Biochemist: This site on the C-terminal domain of Campylobacter coli TonB mixes acidic and basic side chains with hydrophobic patches and exposed backbone. How does an antibody Fv cover the greasy parts while satisfying the polar ones?

The target is: EFLKEIKSAIDEALIYPRQARKMRMSGEVLVEFTWTKEKKLENLKILKPSKYDFLNKSALETIRIASKKFPQYEKTFHIKIPLVYKLS

The starting Fv is: VH: EVQLVQSGAEVKKPGSSVKVSCKASGGTFSSYPISWVRQAPGQGLEWMGVIYPRSGNTNYAQKFQGRVTITADESTSTAYMELSSLRSEDTAVYYCARSIYDRSGYYALGYWGQGTLVTVSS VL: NFMLTQPHSVSESPGKTVTISCTRSSGNNELYYFQWYQQRPGSAPTTVIYDDDERPSGVPDRFSGSIDSSSNSASLTISGLKTEDEADYYCQSADFSDRILVFGGGTKLTVL

Predicted starting complex, target first:
């Protein structure tokens, strides 16, 4: 349930970086972070980068933006989630 | 083909509220952001806010924060914009617009409703 | 946030080419995209360019968009001008941090 809400907020914030799209860069960035019961985003880092810095930077920024819409929960969560950049 | 059909023109008194509807057809509704944009007579386009119908998440332009409420009903594929504490300066045509992309696609509008004239006069 | 500046009006003869500029006042963000909307008198806007240079289905290829990141600007170019191209044109971009859209002031294109 909380994972669905977190993923939805991330999906709503995930913008394909313009330069990466124009150069047809694709990949996946696995990120890790803590969402505290006090609504704080902590320990945001990349666990597995893509090969493109544009995507890696975008993934971190996406989590920061998305966290503004993360709900408050009764407990702290430690989350690992992939951000996928796929050209359609 | 995606179509957005809005509710009819309204005449309102200062201090009242208006609620404009925007019914979508011809495509998926819940996953696509819906923006509201207004245009005062002889003026340009002014973005008011956006909703993600599935999550209910919204973002509003600072100018309208506290006066605008955007909602959506997935079962009827309809978005609503309510503007309260109306003033004569709120006289405008109000448009809904669906994004080209789902997910984070709020930044690019692809389909526009026909517009709803709201006239605020005493 | 930022502003988008467009010329108030441009004019050109049928069959010729016109370019409408759109300059962003501050910030240079690699993630920013520019959109262009056409609004004929008495009508709702329609989208003619998105993602800097992409055309929606049904928009003729004489409409093209470009971007100059060094000057933080975008351009809409209309070649082979037709009288039905006479309209107001709005550029638009977004602030992804605050998730808001910003429109330019609009440009009135006259085809004479």
């Amino acid at each position: 349930e909380f994972l669905k809400e977190i993923k939805s907020a991330i999906d709503e914030a995930l913008i394909y970086p313009r330069q990466a799209r124009k150069m047809r860069m694709s990949g996946e960035v696995l990120v890790e972070f803590t969402w505290t019961k006090e609504k704080k985003l902590e320990n945001l880092k990349i666990l597995k980068p893509s090969k493109y810095d544009f995507l890696n930077k975008s993934a971190l920024e996406t989590i920061r933006i998305a966290s503004k819409k993360f709900p408050q929960y009764e407990k702290t969560f430690h989350i690992k989630i992939p951000l996928v950049y796929k050209l359609s | 083909e995606v179509q957005l059909v809005q509710s009819g023109a309204e005449v309102k008194k200062p201090g009242s509220s208006v609620k404009v509807s925007c019914k979508a057809s011809g495509g998926t509704f819940s996953s696509y952001p819906i923006s509201w944009v207004r245009q005062a007579p002889g003026q340009g386009l002014e973005w008011m806010g956006v909703i993600y119908p599935r999550s209910g998440n919204t973002n509003y332009a600072q100018k309208f924060q506290g006066r605008v409420t955007i909602t959506a009903d997935e079962s009827t594929s309809t978005a609503y914009m309510e503007l309260s504490s109306l003033r004569s300066e709120d006289t405008a045509v109000y448009y809904c617009a669906r994004s080209i992309y789902d997910r984070s696609g709020y930044y690019a509008l692809g389909y526009w409703g026909q517009g709803t004239l709201v006239t605020v006069s005493s | 946030n930022f502003m988008l500046t467009q010329p108030h009006s441009v004019s050109e003869s049928p069959g010729k080419t016109v370019t409408i500029s759109c300059t962003r006042s501050s910030g240079n963000n690699e993630l920013y995209y520019f959109q262009w909307y056409q609004q004929r008198p008495g009508s709702a806007p329609t989208t003619v360019i998105y993602d800097d240079d992409e055309r929606p289905s049904g928009v003729p290829d004489r409409f093209s968009g470009s971007i100059d990141s060094s000057s933080n600007s975008a351009s809409l170019t209309i070649s082979g001008l037709k009288t039905e191209d006479e309209a107001d044109y709005y550029c638009q971009s977004a602030d992804f941090s605050d998730r808001i859209l910003v429109f330019g002031g609009g440009t009135k294109l006259t085809v004479l």

Structural biologist: Every structure and binding effect here is a computed best guess, and none is a measurement. Numbering is sequential along each chain. Binder residues carry HC or LC, for heavy or light chain, and unprefixed ones are TonB's.

Initially, CDR-H2 hydrogen-bonds to E12 and K69, and CDR-H3 lies along D11 to I15. CDR-L1 and CDR-L2 meet the basic stretch around R18, while CDR-L3 reaches I15, I65 and K68. Each design is compared with the parent, the best so far.

Biochemist: Do LC F96L, S97I and R99Y, all in CDR-L3, reduce affinity?

Structural biologist: Yes, they reduce predicted affinity. The leucine still meets I15, and the tyrosine lies against I65 and K69, but the isoleucine loses the backbone hydrogen bond to K68. HC S104 also loosens against E12 and L14. No single change can be blamed.

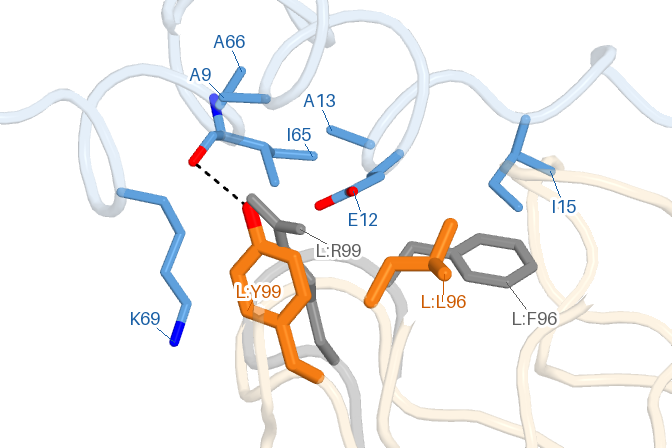
LC R99Y and F96L near I15, I65 and K69, with old side chains gray, new ones orange and target residues blue. These views use one predicted model apiece and draw its polar contacts as dashes; the text goes by what most predictions agree on, which may be fewer bonds.

Biochemist: Can you tell me whether LC E30D, in CDR-L1, with LC F96Y damages the interface?

Structural biologist: No, predicted binding holds, and the parent stays. The tyrosine adds hydrogen bonds to T62 and the A13 backbone, while the aspartate makes no lasting contact. Losing the salt bridge from LC D53 to K22 may offset the gains.

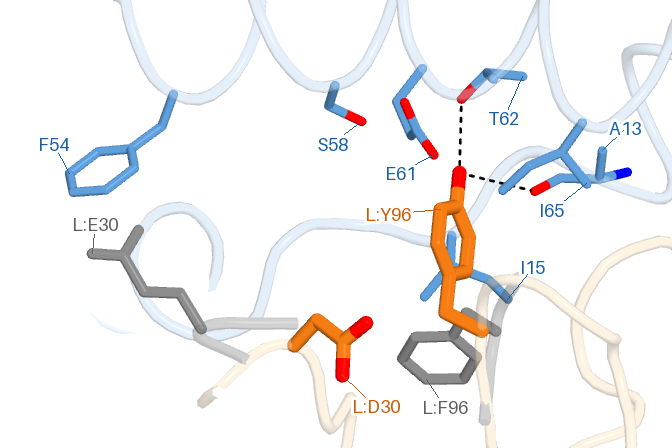
LC F96Y and E30D, shown with A13, I15, T62 and I65.

Biochemist: If HC R103G, in CDR-H3, and LC E30D were made, would binding suffer?

Structural biologist: Yes, it is expected to suffer. The aspartate forms a salt bridge with R18, but glycine gives up the arginine's packing against D11, which may matter more.

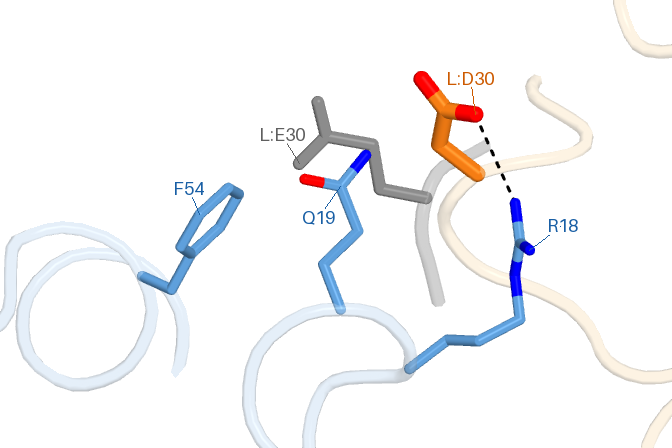
LC E30D with R18, Q19 and F54.

Biochemist: Estimate whether HC R103K with LC F96L and D98Q improves, impairs or maintains binding.

Structural biologist: It likely impairs it, going by the prediction. Lysine still meets D11 and leucine I15, while the glutamine loses a faint contact with K68. The cost may lie elsewhere, as HC N59 releases K69 and HC Y107 leaves I15.

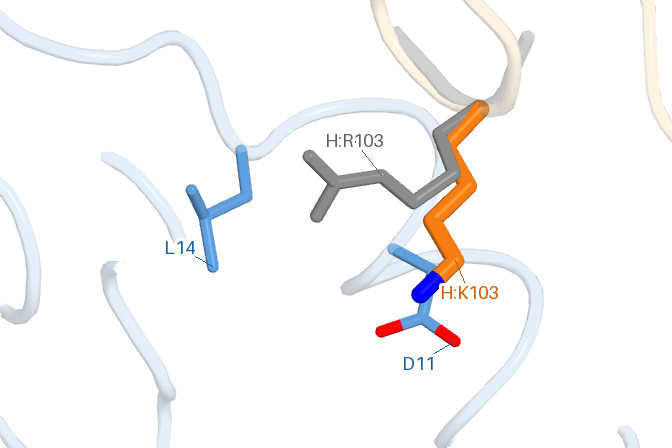
HC R103K with D11 and L14.

Biochemist: Do LC Y33E, D52Y and F96M, one in each light-chain CDR, reduce affinity?

Structural biologist: Yes, predicted affinity falls sharply, and the Fv shifts. The glutamate pairs with R21 but sacrifices the ring's packing against R18 and R21 and its hydrogen bond to the Y16 backbone. LC Y52 trades a salt bridge to R18 for a hydrogen bond, and methionine only grazes I15. Charge pairing at LC 33 may be a poor substitute for a ring.

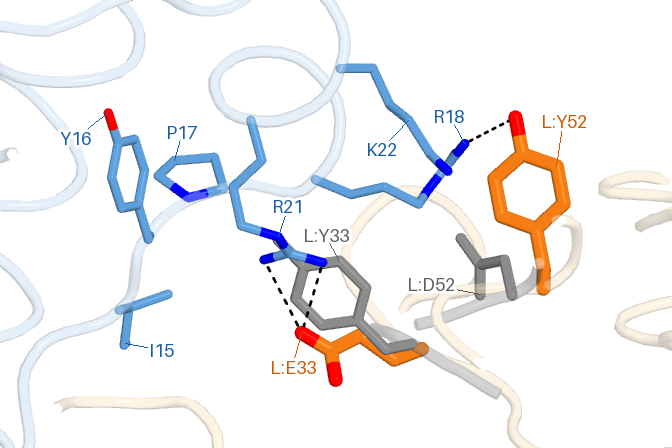
LC Y33E and D52Y with Y16, R18, R21 and K22.

Biochemist: Would HC Y107S with LC F96W and R99S damage the interface?

Structural biologist: No, modelled binding is about level, so the parent remains. The CDR-H3 serine abandons I15, and the CDR-L3 serine only brushes I65. Tryptophan may compensate by spreading across I15, E61, T62 and I65 and hydrogen-bonding to the A13 backbone.

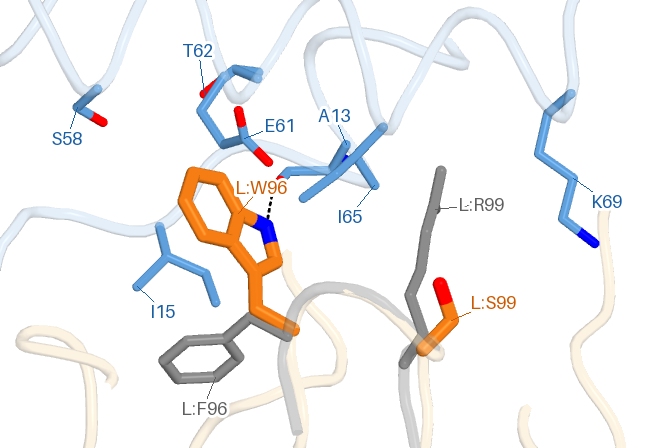
LC F96W and R99S with A13, I15, E61, T62 and I65.

Biochemist: If LC D51E, in CDR-L2, and LC S97W were made, would binding suffer?

Structural biologist: Yes, badly, in the prediction. Yet the glutamate gains a salt bridge to R21, and the tryptophan adds packing against E61 and I65. Hydrogen bonds from HC N59 to K69 and LC Y33 to R21 disappear, but the contacts hardly explain so large a drop.

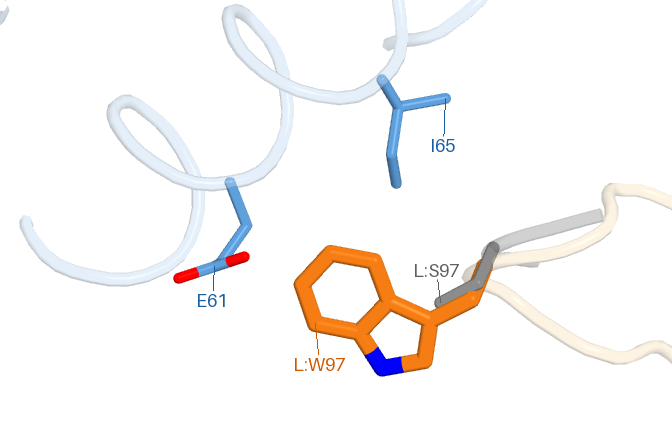
LC S97W with E61 and I65.

Biochemist: What is your estimate for HC Y52F, in CDR-H2, with HC R103G and LC F96R?

Structural biologist: They are predicted to impair binding. Phenylalanine stays against E12 but lacks the hydroxyl that bonds to its backbone, and glycine nearly lets go of D11. The new arginine keeps I15 and reaches T62 and I65, apparently without making up the difference.

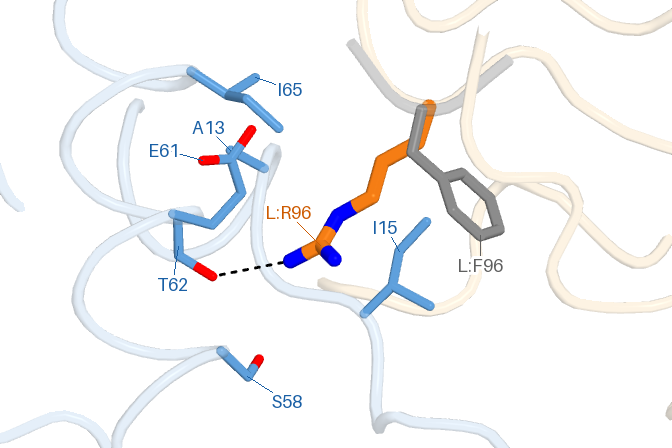
LC F96R with I15, T62 and I65.

Biochemist: Do HC R103G and Y106F with LC F96Y reduce affinity?

Structural biologist: Yes, computed affinity drops. In CDR-H3, glycine loses D11 and the phenylalanine stays peripheral. LC Y96 merely rests against I15 this time, without hydrogen bonds, and LC S97 loses its bond to K68.

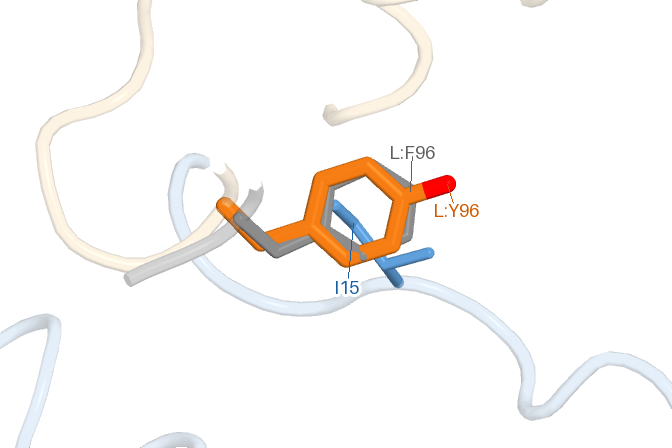
LC F96Y with I15.

Biochemist: Can you tell me whether LC L31Y and R99M damage the interface?

Structural biologist: No, they benefit predicted binding, and this design becomes the parent. In CDR-L1, tyrosine covers P17 as leucine does. Methionine keeps I65, leaves K69 and settles against E12 and A13. An uncharged chain plausibly suits that patch better than arginine beside a lysine, though either change could be responsible.

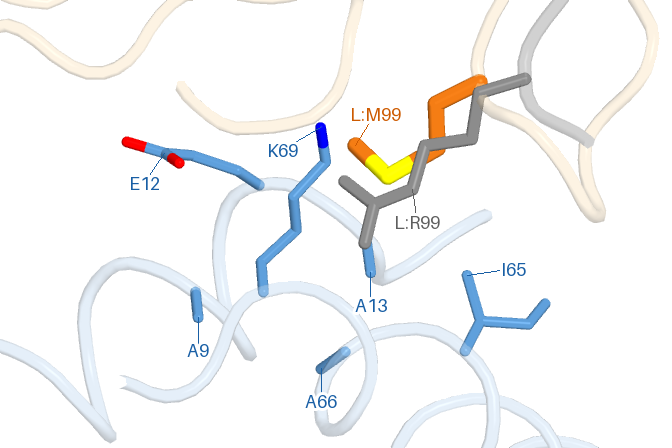
LC R99M with E12, A13, I65 and K69.

Biochemist: If HC Y106F with LC E30D and F96Y were added, would binding suffer?

Structural biologist: No, it is predicted to improve slightly, and all three carry forward. The aspartate nestles against P17, R18 and Q19, bonding backbone to backbone with R18, which the glutamate only skims. The tyrosine keeps I15, adds I65 and bonds to the A13 backbone. HC F106 remains marginal. The same LC pair is neutral in the starting Fv, so context may matter.

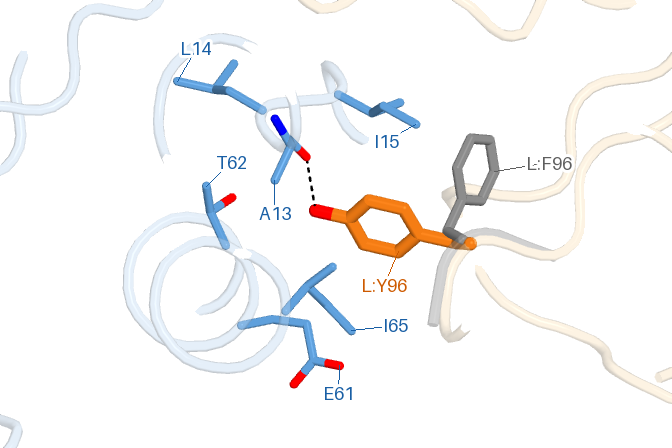
LC F96Y with A13, I15 and I65.

Biochemist: Estimate the effect of HC S31D, in CDR-H1, with HC Y52F and I100R.

Structural biologist: They likely maintain binding, as modelled, and are not kept. Neither HC 31 nor HC 100, in CDR-H3, engages TonB before or after, and phenylalanine preserves the ring's contact with E12.

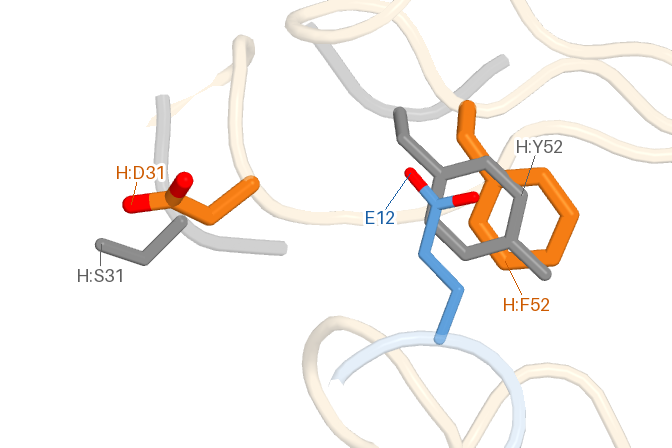
HC Y52F and S31D, shown with E12.

Biochemist: Do HC Y52F, S99A and R103G reduce affinity?

Structural biologist: Yes, they lower expected affinity. The ring still meets E12, and HC 99, in CDR-H3, stays off the target. Glycine removes this parent's salt bridge from HC R103 to D11, a plausible cause, and LC Y96 slips off I65.

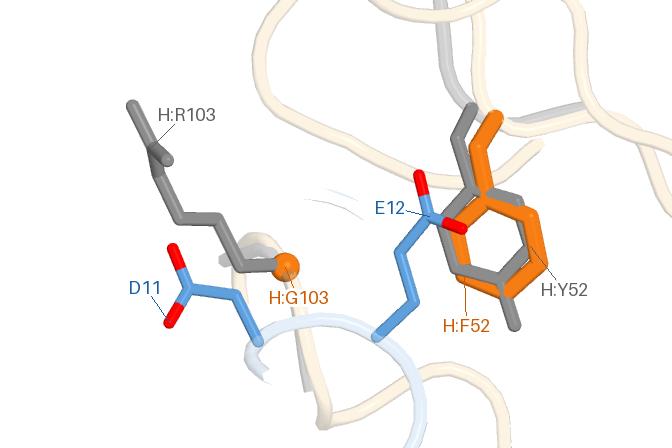
HC R103G and Y52F with D11 and E12.

Biochemist: Would HC Y52F with LC Y96F damage the interface?

Structural biologist: Yes, predicted binding suffers. Both rings keep their packing, but LC F96 cannot hydrogen-bond to the A13 backbone, and LC D30 loosens from P17, R18 and Q19. Since an earlier design tolerates HC Y52F, I suspect the missing LC hydroxyl.

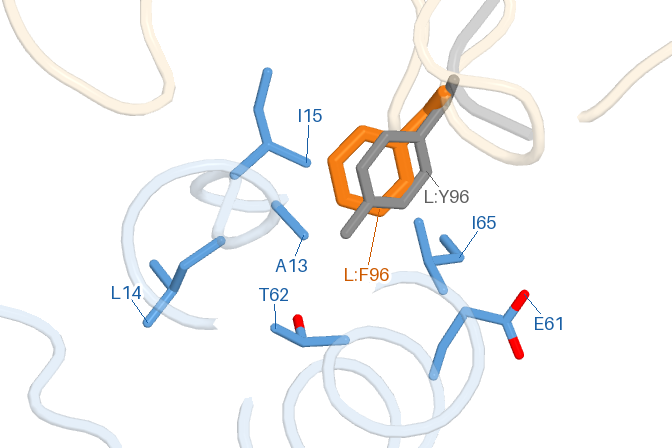
LC Y96F with A13, L14, I15 and I65.

Biochemist: If HC Y52N and R103Y with LC M99R were made, would binding suffer?

Structural biologist: Yes, it is predicted to suffer greatly. These changes remove the ring against E12, the charge paired with D11 and the methionine against A13 and I65. The Fv cannot be placed reliably, so I can't say what the replacements touch.

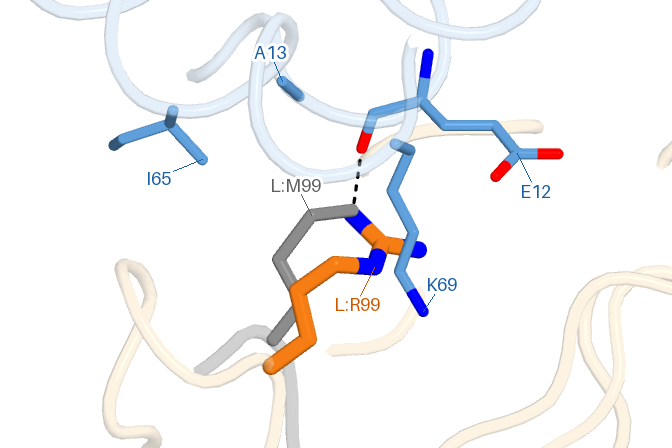
LC M99R with E12, A13, I65 and K69.

Biochemist: Do you expect HC Y52F, Y101R and G110A to improve, impair or maintain binding?

Structural biologist: They impair modelled binding. Packing against E12 persists, and neither CDR-H3 position holds the target before or after. LC D30 loses its grip on P17 and R18, so the effect may be indirect.

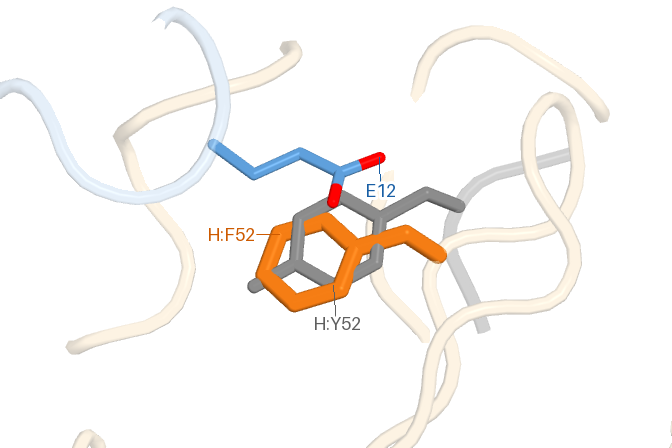
HC Y52F with E12.

Biochemist: Do HC Y52F and D102K reduce affinity?

Structural biologist: No, they raise predicted affinity slightly, and both are kept. The ring stays against E12, and the CDR-H3 lysine, like the aspartate, has no stable contact. Its neighbour HC R103 now packs against Y16 and bonds to its backbone, though it comes near the like-charged R21, and HC S104 releases L14. That rearrangement might explain the small gain.

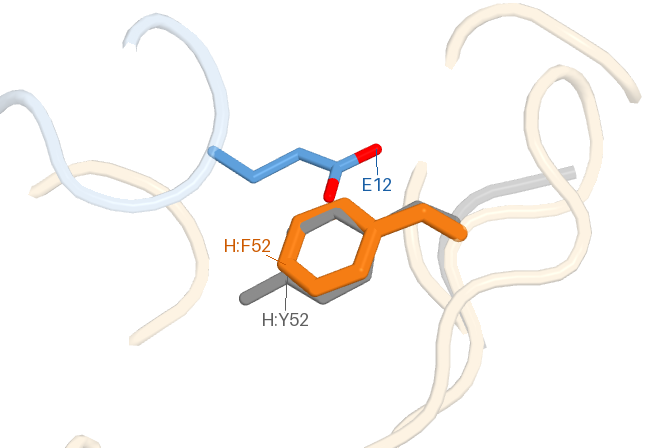
HC Y52F beside E12.

Biochemist: Which design is best overall?

Structural biologist: That one, which is predicted to bind far better than the start. It carries HC Y52F, D102K and Y106F with LC E30D, L31Y, F96Y and R99M.

Its sequence is: VH: EVQLVQSGAEVKKPGSSVKVSCKASGGTFSSYPISWVRQAPGQGLEWMGVIFPRSGNTNYAQKFQGRVTITADESTSTAYMELSSLRSEDTAVYYCARSIYKRSGFYALGYWGQGTLVTVSS VL: NFMLTQPHSVSESPGKTVTISCTRSSGNNDYYYFQWYQQRPGSAPTTVIYDDDERPSGVPDRFSGSIDSSSNSASLTISGLKTEDEADYYCQSADYSDMILVFGGGTKLTVL

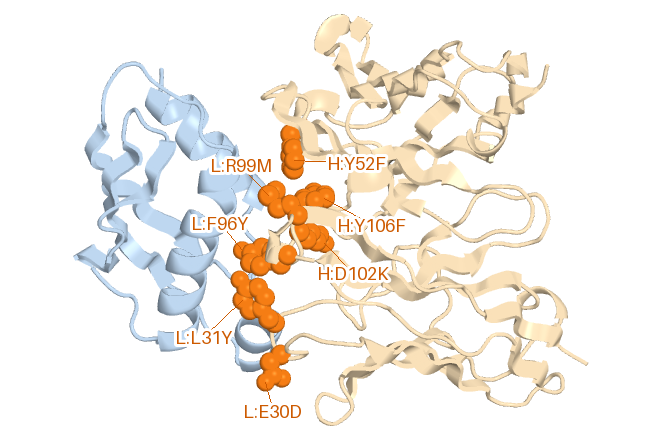
The final complex, with TonB pale blue, the Fv pale orange and side chains that differ from the start as orange spheres.

Biochemist: So what does this target want from a binder?

Structural biologist: The predictions favor covering A13, I15, P17 and I65 with uncharged side chains: tyrosine at LC 31, methionine at LC 99, and at LC 96 a ring that can also hydrogen-bond to the A13 backbone. Around R18 and R21, they favor the ring of LC Y33 surrounded by acids, namely LC D30, LC D52, LC D53 and LC E54. E12 suits an aromatic ring at HC 52, hydroxyl optional, with hydrogen bonds from HC S55 and HC N57.

They argue against replacing HC R103, since every design that does so fares worse, even with lysine. Designs with bulky residues at LC 97, no ring at LC 96 or glutamate at LC 33 also fall behind. All these changes come in combinations, so each preference remains an inference.